Designing a minibinder against a bacterial guanine deaminase

The starting design is a 66-residue, three-helix minibinder that sits against a helix near the start of the target, a bacterial guanine deaminase. All structures and outcomes here are computed, so they describe predicted binding and nothing measured.

Target sequence: MSLWDVWCYFLVAKGNGSMDFIKRTIELAKENVEEGGRPFACVIAKDGKILAEAANQVAQTHDPTAHAEMLAIRKVSQILQSEHFTGCEFFILAHPCPMCLAAMYYCSPDRVTFITTRDDYASHYVDDRKYFTLLNFYEEIGKPWQDRKMPMCHHPDPQGIEVYKLWKKRNSS

Starting design: SRSRAELRAELERAMDAFARVLNRDEREFFRAIRRQIARLDLDDADYRFLIALARMQTRQVRRRNQ

Structure prediction before any mutation:
Amino acid sequence: MSLWDVWCYFLVAKGNGSMDFIKRTIELAKENVEEGGRPFACVIAKDGKILAEAANQVAQTHDPTAHAEMLAIRKVSQILQSEHFTGCEFFILAHPCPMCLAAMYYCSPDRVTFITTRDDYASHYVDDRKYFTLLNFYEEIGKPWQDRKMPMCHHPDPQGIEVYKLWKKRNSS
Amino acid sequence: SRSRAELRAELERAMDAFARVLNRDEREFFRAIRRQIARLDLDDADYRFLIALARMQTRQVRRRNQ
Repeated sequence: MSLWDVWCYFLVAKGNGSMDFIKRTIELAKENVEEGGRPFACVIAKDGKILAEAANQVAQTHDPTAHAEMLAIRKVSQILQSEHFTGCEFFILAHPCPMCLAAMYYCSPDRVTFITTRDDYASHYVDDRKYFTLLNFYEEIGKPWQDRKMPMCHHPDPQGIEVYKLWKKRNSS
Repeated sequence: SRSRAELRAELERAMDAFARVLNRDEREFFRAIRRQIARLDLDDADYRFLIALARMQTRQVRRRNQ
């Protein structure tokens, strides 16, 4: 049992509308499955109100990045006109994949609440990705790039650095 | 009974005492929790619960550190 379990339970229980947002997240995921989509959804809330919600649209759009979290992030960034999601809370059906976790770190939200663990859904959801499974993709992403199953090559070119110098010059006064 | 302001002050003292027994990583995590609590509209029962929780966990962490 984590030292923080009771503190986190209190924060969710007292959060403005948190149980409603959890229920809405589950509802969205169910609706998406009934429509032929994948069983994942995300709600982003601020000040007790939903700012945006989305379900996974990968099957519907063939966009491999169209995870519920990614779609919801793009909506909220436009609503706020900001890359900083100060005061926002995420509610997501499942513990995020590495892509969505990294994306949420860039948003700096106040909290992420997930309803199910990767163990909860691993036996129910089939993954057909070439370089990882649902059980090992955090481990795979964490490897030094030379050890990853997906081939990666570093090819240095000094002209690449000139792009950063150009950016700095245009953004300096 | 104690006023809301007195309960809030007691909570701050209890959370300060708890933070002092935490290690660096735990203290950093708890700081984030405290910021979130500060944004909530707490009633008297909430304050009493959090005070008791902080005191109980202070004792728990002290025993762990022995």

The target presents a largely hydrophobic surface of L3, W4, V6, W7, F10 and L11. Binder residues F18, F30, I33, I37, L50, L53 and A54 surround the target's W7, while binder Q57 hydrogen-bonds to that tryptophan and to the backbone of target L3. At the edges, binder D46 forms a salt bridge with target K14, binder R39 forms another with target D110, and binder Q36 hydrogen-bonds to target R111 and the D110 backbone. Each variant makes substitutions in the current lead, the best binder so far, and is compared with it.

What does M15->Q/F29->R do? Predicted binding is essentially unchanged, and the starting design stays. Binder Q15 grazes target W7, where methionine had no steady contact, and R29 lies against target W4 as phenylalanine did. Arginine's long stem and charged tip can both suit a tryptophan face, which may explain the tolerance.

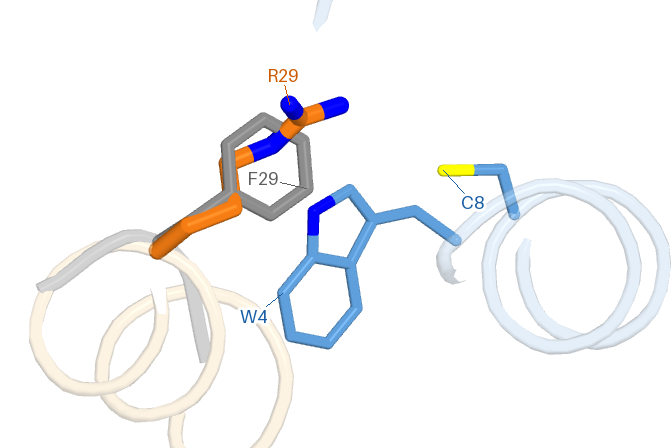
F29->R near target W4 and C8, with the old side chain gray, the new one orange and target residues blue. Here and below, any dashes link polar atoms that lie close in one sampled model; the text counts only contacts that most of the models share.

How does F29->R/I33->M/L53->H fare? It performs about as well in silico and is not kept. Binder M33 adds target C8 to isoleucine's contacts with W4, W7 and L11, and H53 replaces leucine against target V6 and W7. Elsewhere the binder gains contact with target L11 but loses some with W4 and W7, so the changes may cancel.

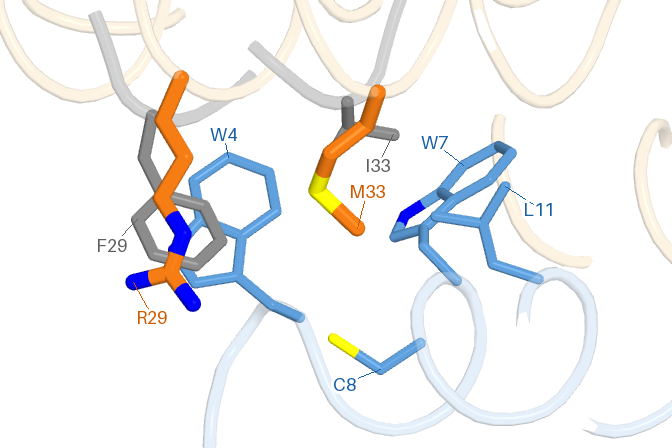
I33->M and F29->R with target W4, W7, C8 and L11.

What about F29->M/F30->Y? The pair is predicted to be harmless but no real help, so the lead stands. Binder M29 still meets target W4, and Y30 keeps an aromatic ring against target W4 and W7, apparently with room for its hydroxyl.

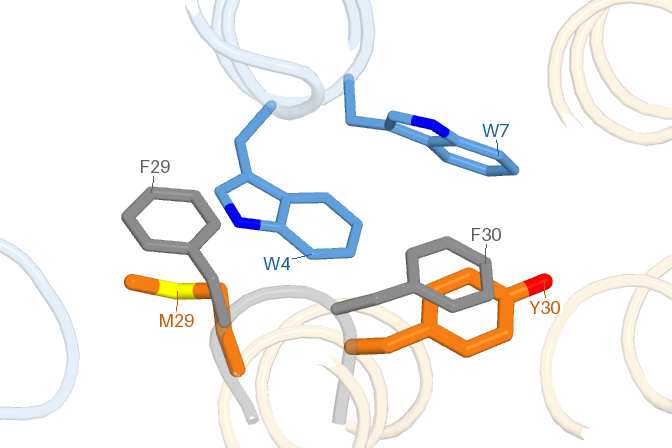
F30->Y and F29->M beside target W4 and W7.

What follows from F18->H/I33->V/L40->R? Predicted binding is sharply reduced, and the variant has no reliable placement. In the lead, binder F18 and I33 both cover target W4 and W7, and L40 rests on target K14. Thinner hydrophobic cover or a positive charge beside that lysine could be responsible.

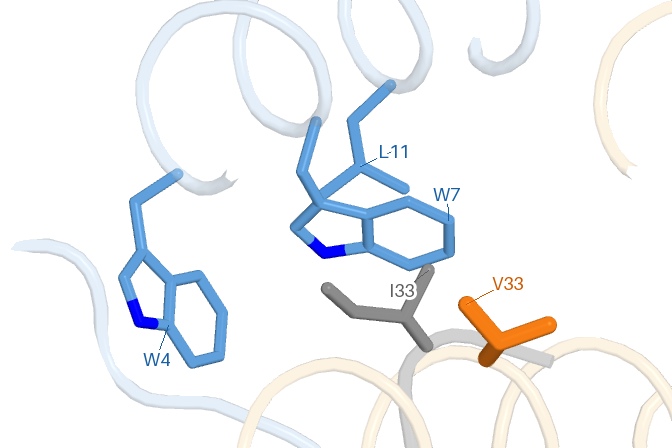
I33->V with target W4, W7 and L11.

How does Q36->Y/L40->D/L53->V compare? It underperforms in silico, with an uncertain pose. Tyrosine may not reproduce binder Q36's hydrogen bonds to target D110 and R111. Aspartate and valine also offer less nonpolar surface than the leucines that met target K14, V6 and W7.

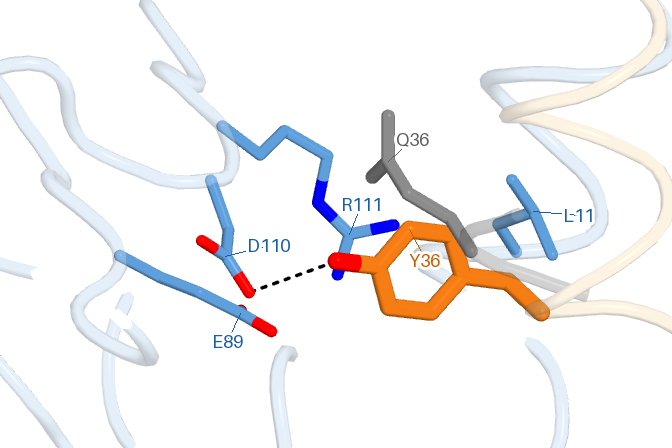
Q36->Y with target L11, E89, D110 and R111.

What happens with D46->W/Q57->M/Q60->F? Predicted binding is much weaker, and no dependable pose emerges. Binder Q60 only brushed target L3, but tryptophan cannot make D46's salt bridge to target K14, and methionine cannot match Q57's hydrogen bonds. Extra hydrophobic bulk seems a poor trade for these polar links.

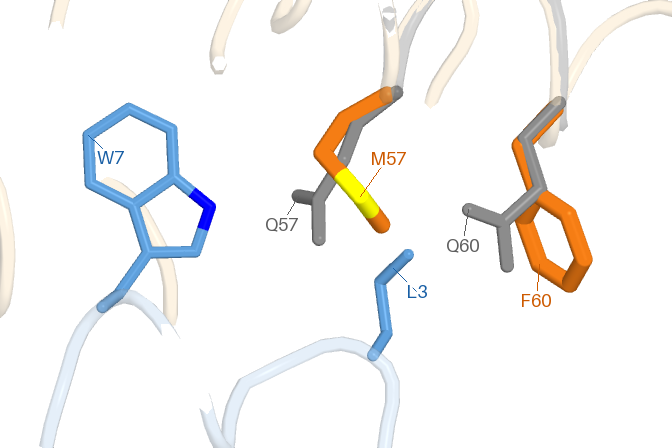
Q57->M and Q60->F near target L3 and W7, laid onto the lead's pose.

What is the effect of I37->P/D41->E? The pair is predicted to be harmful. Binder I37 sat against target W7, whereas proline only skims target L11. Neither acid at binder position 41 holds a steady contact. The binder also loses its hydrogen bond to target R111 and its salt bridge to D110, perhaps because proline disturbs the second helix.

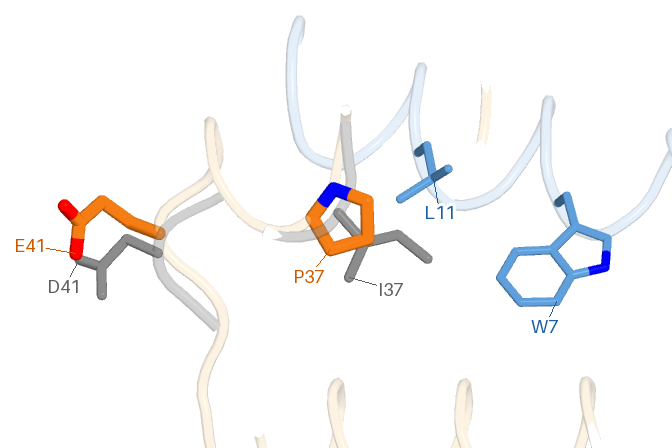
I37->P and D41->E with target W7 and L11.

Where does Q36->L/L50->F leave the design? Predicted binding is reduced, and the placement is doubtful. Leucine cannot make binder Q36's side-chain hydrogen bonds, and phenylalanine may crowd the space that binder L50 fills against target W7 and F10. Either could account for the decline.

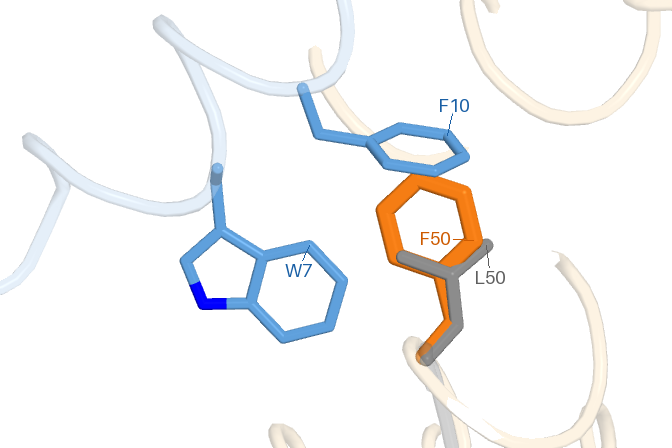
L50->F beside target W7 and F10, laid onto the lead's pose.

What comes of A5->P/F29->Y/F30->P? The variant underperforms in silico and lacks a trustworthy pose. Binder A5 had no steady contact, and tyrosine resembles the F29 that met target W4. The prolines are likelier causes: both fall in helices, and one removes binder F30's ring from target W4 and W7.

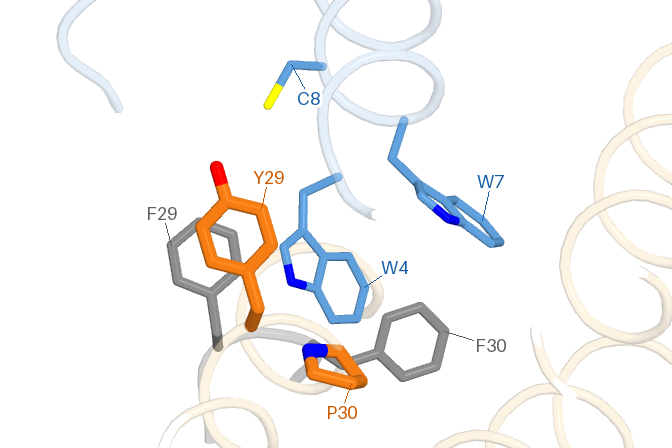
F30->P and F29->Y with target W4, W7 and C8.

How does E26->Q/I37->M/L53->H perform? Predicted binding is improved, and this variant becomes the current lead. Binder Q26 still meets target W4, and H53 still meets V6 and W7. Where isoleucine reached only target W7, the longer, flexible M37 spans W7, F10 and L11. That reach is a plausible contributor, though no variant isolates it and some contacts are lost, including binder F18's with target W7.

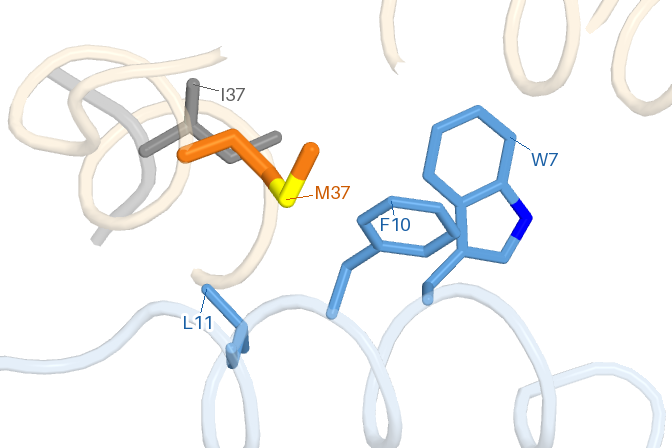
I37->M with target W7, F10 and L11.

What does D46->N/L50->H do to this lead? Predicted binding is greatly reduced, with no credible pose. Asparagine keeps binder D46's shape but lacks the charge that paired with target K14. Histidine brings polarity to where binder L50 lay against target W7 and F10, a spot that may need a nonpolar side chain.

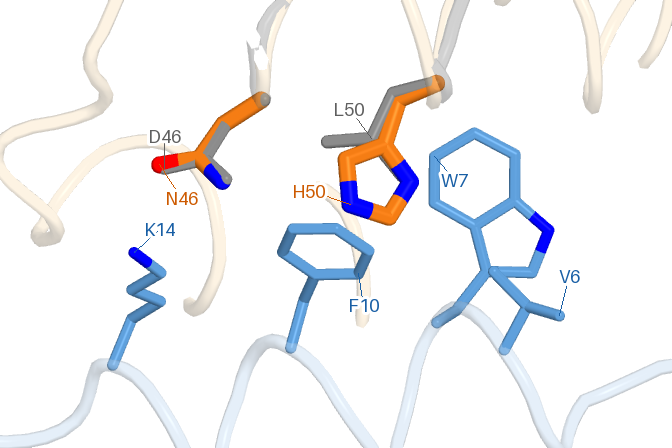
L50->H and D46->N with target V6, W7, F10 and K14, laid onto the lead's pose.

And F18->L/F29->A? Predicted binding is weaker. Binder F18 rested on target L3, while leucine merely grazes W7. Binder A29 still touches target W4, but I33 loses target L11. Two smaller side chains probably leave this surface less well covered.

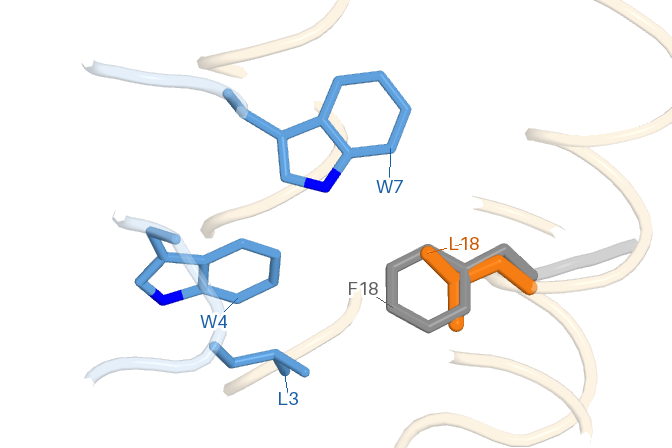
F18->L with target L3, W4 and W7.

What is predicted for L40->F/F49->Y/A54->V? The variant underperforms badly in silico and cannot be placed with confidence. In the lead, binder L40 meets target L11 and K14, F49 meets target F10, and A54 meets target W7. Each replacement is larger, so crowding is a reasonable guess.

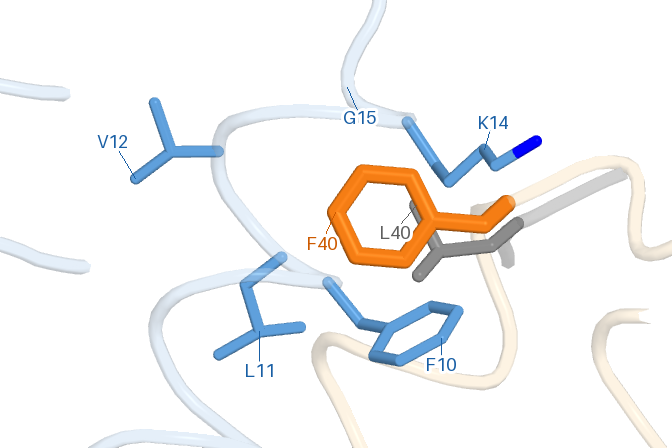
L40->F with target F10, L11, V12, K14 and G15, laid onto the lead's pose.

How about M15->A/L42->N/Q57->I? The set is predicted to be very harmful, and its pose is unreliable. It shortens binder M15, which now touches target W7, and puts a polar group where binder L42 met target K14. Isoleucine also cannot supply binder Q57's hydrogen bonds to target L3 and W7, though their share of the loss is unknown.

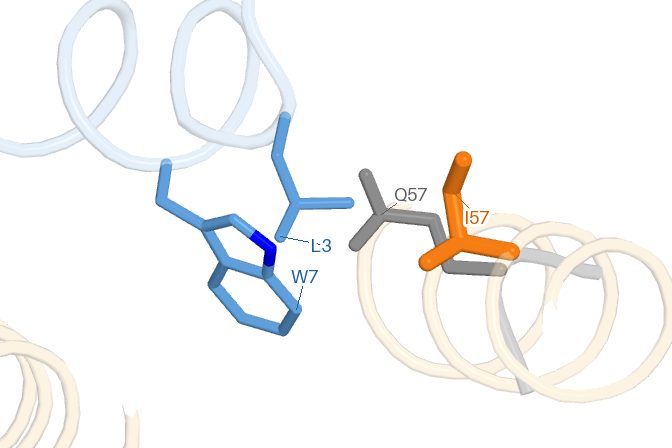
Q57->I near target L3 and W7, laid onto the lead's pose.

What does M15->Q/F29->R/I33->M give? It outperforms the current lead in silico and replaces it. Binder Q15 and R29 keep the contacts with target W7 and W4, and M33 again adds target C8, although binder R39 loses its salt bridge to target D110. All three substitutions appeared in neutral variants earlier, so their value may depend on the combination or on the lead's other changes.

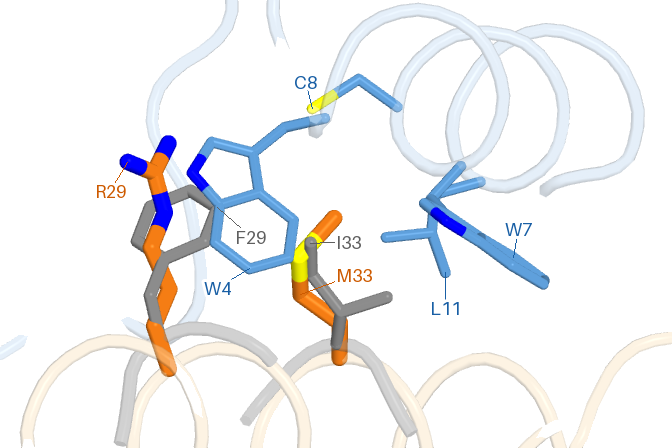
I33->M and F29->R with target W4, W7, C8 and L11.

What happens with R35->E/R63->A? Predicted binding is stronger, and both substitutions are carried forward. Neither binder position has a steady target contact before or after. However, binder R39 regains its salt bridge with target D110, and Q36 now rests against that aspartate too. The altered surface charge may help position this edge indirectly.

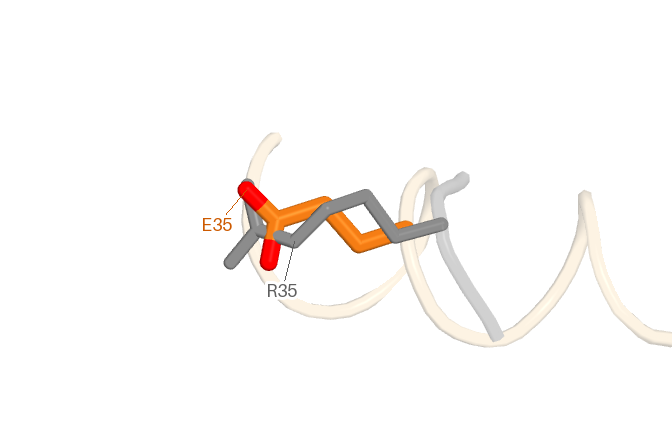
R35->E, with no target residue close enough to be drawn.

How does F18->W/M37->K/F49->K fare? Predicted binding is far weaker, with no settled pose. The lysines put charges where binder M37 met target W7 and L11 and where binder F49 met target F10, which is probably costly. Tryptophan may also be too large for binder F18's place beside target L3.

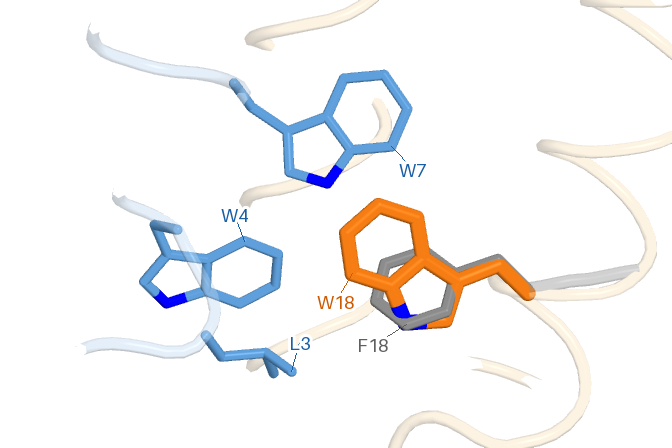
F18->W with target L3, W4 and W7, laid onto the lead's pose.

What results from R2->Q/N23->S/A32->F? The set is predicted to be helpful and joins the lead. None of these binder positions holds a steady target contact in either form. Binder F18 recovers its contact with target W7, but the contacts do not explain how the substitutions bring this about.

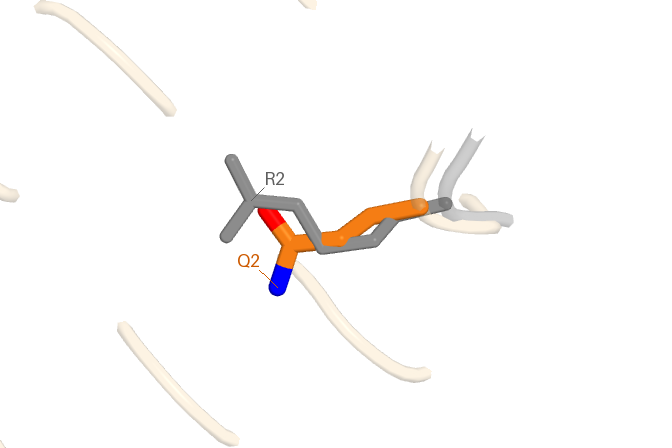
R2->Q, with no target residue near enough to be drawn.

That variant is the best design overall, with much stronger predicted binding than the start and a confidently modelled interface. It carries R2->Q/M15->Q/N23->S/E26->Q/F29->R/A32->F/I33->M/R35->E/I37->M/L53->H/R63->A.

Final design: SQSRAELRAELERAQDAFARVLSRDQRERFRFMREQMARLDLDDADYRFLIAHARMQTRQVRARNQ

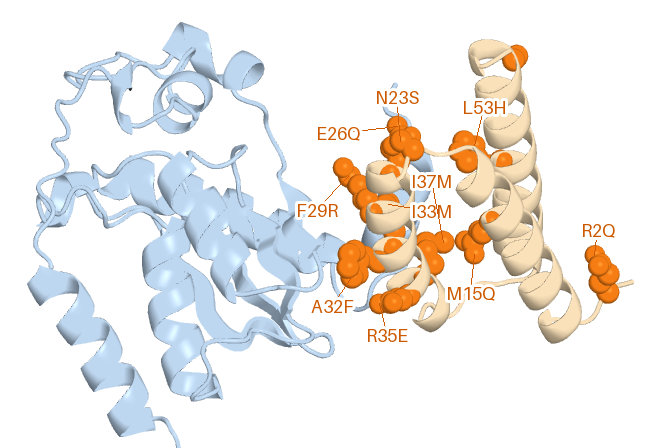
The final complex, with the target pale blue, the binder pale orange and side chains that differ from the start as orange spheres.

The predictions favor a close, mostly hydrophobic fit around the target's W4, W7, F10 and L11. On the binder, that means aromatic rings at positions 18, 30 and 49, flexible methionines at 33 and 37, leucines at 40, 42 and 50, and a small alanine at 54. Binder position 29 accepts phenylalanine, methionine or arginine against target W4, and 53 accepts leucine or histidine against target V6 and W7.

They also favor keeping the binder's polar anchors: Q57 for target L3 and W7, D46 for target K14, and Q36 and R39 for the target's D110 and R111 edge. Positions away from the interface are worth varying too. Because substitutions always came in groups, the warnings are inferences: avoid prolines in the helices, charges against target W7 and F10, added bulk at binder positions 40, 50 and 54, and hydrophobic replacements for the polar anchors.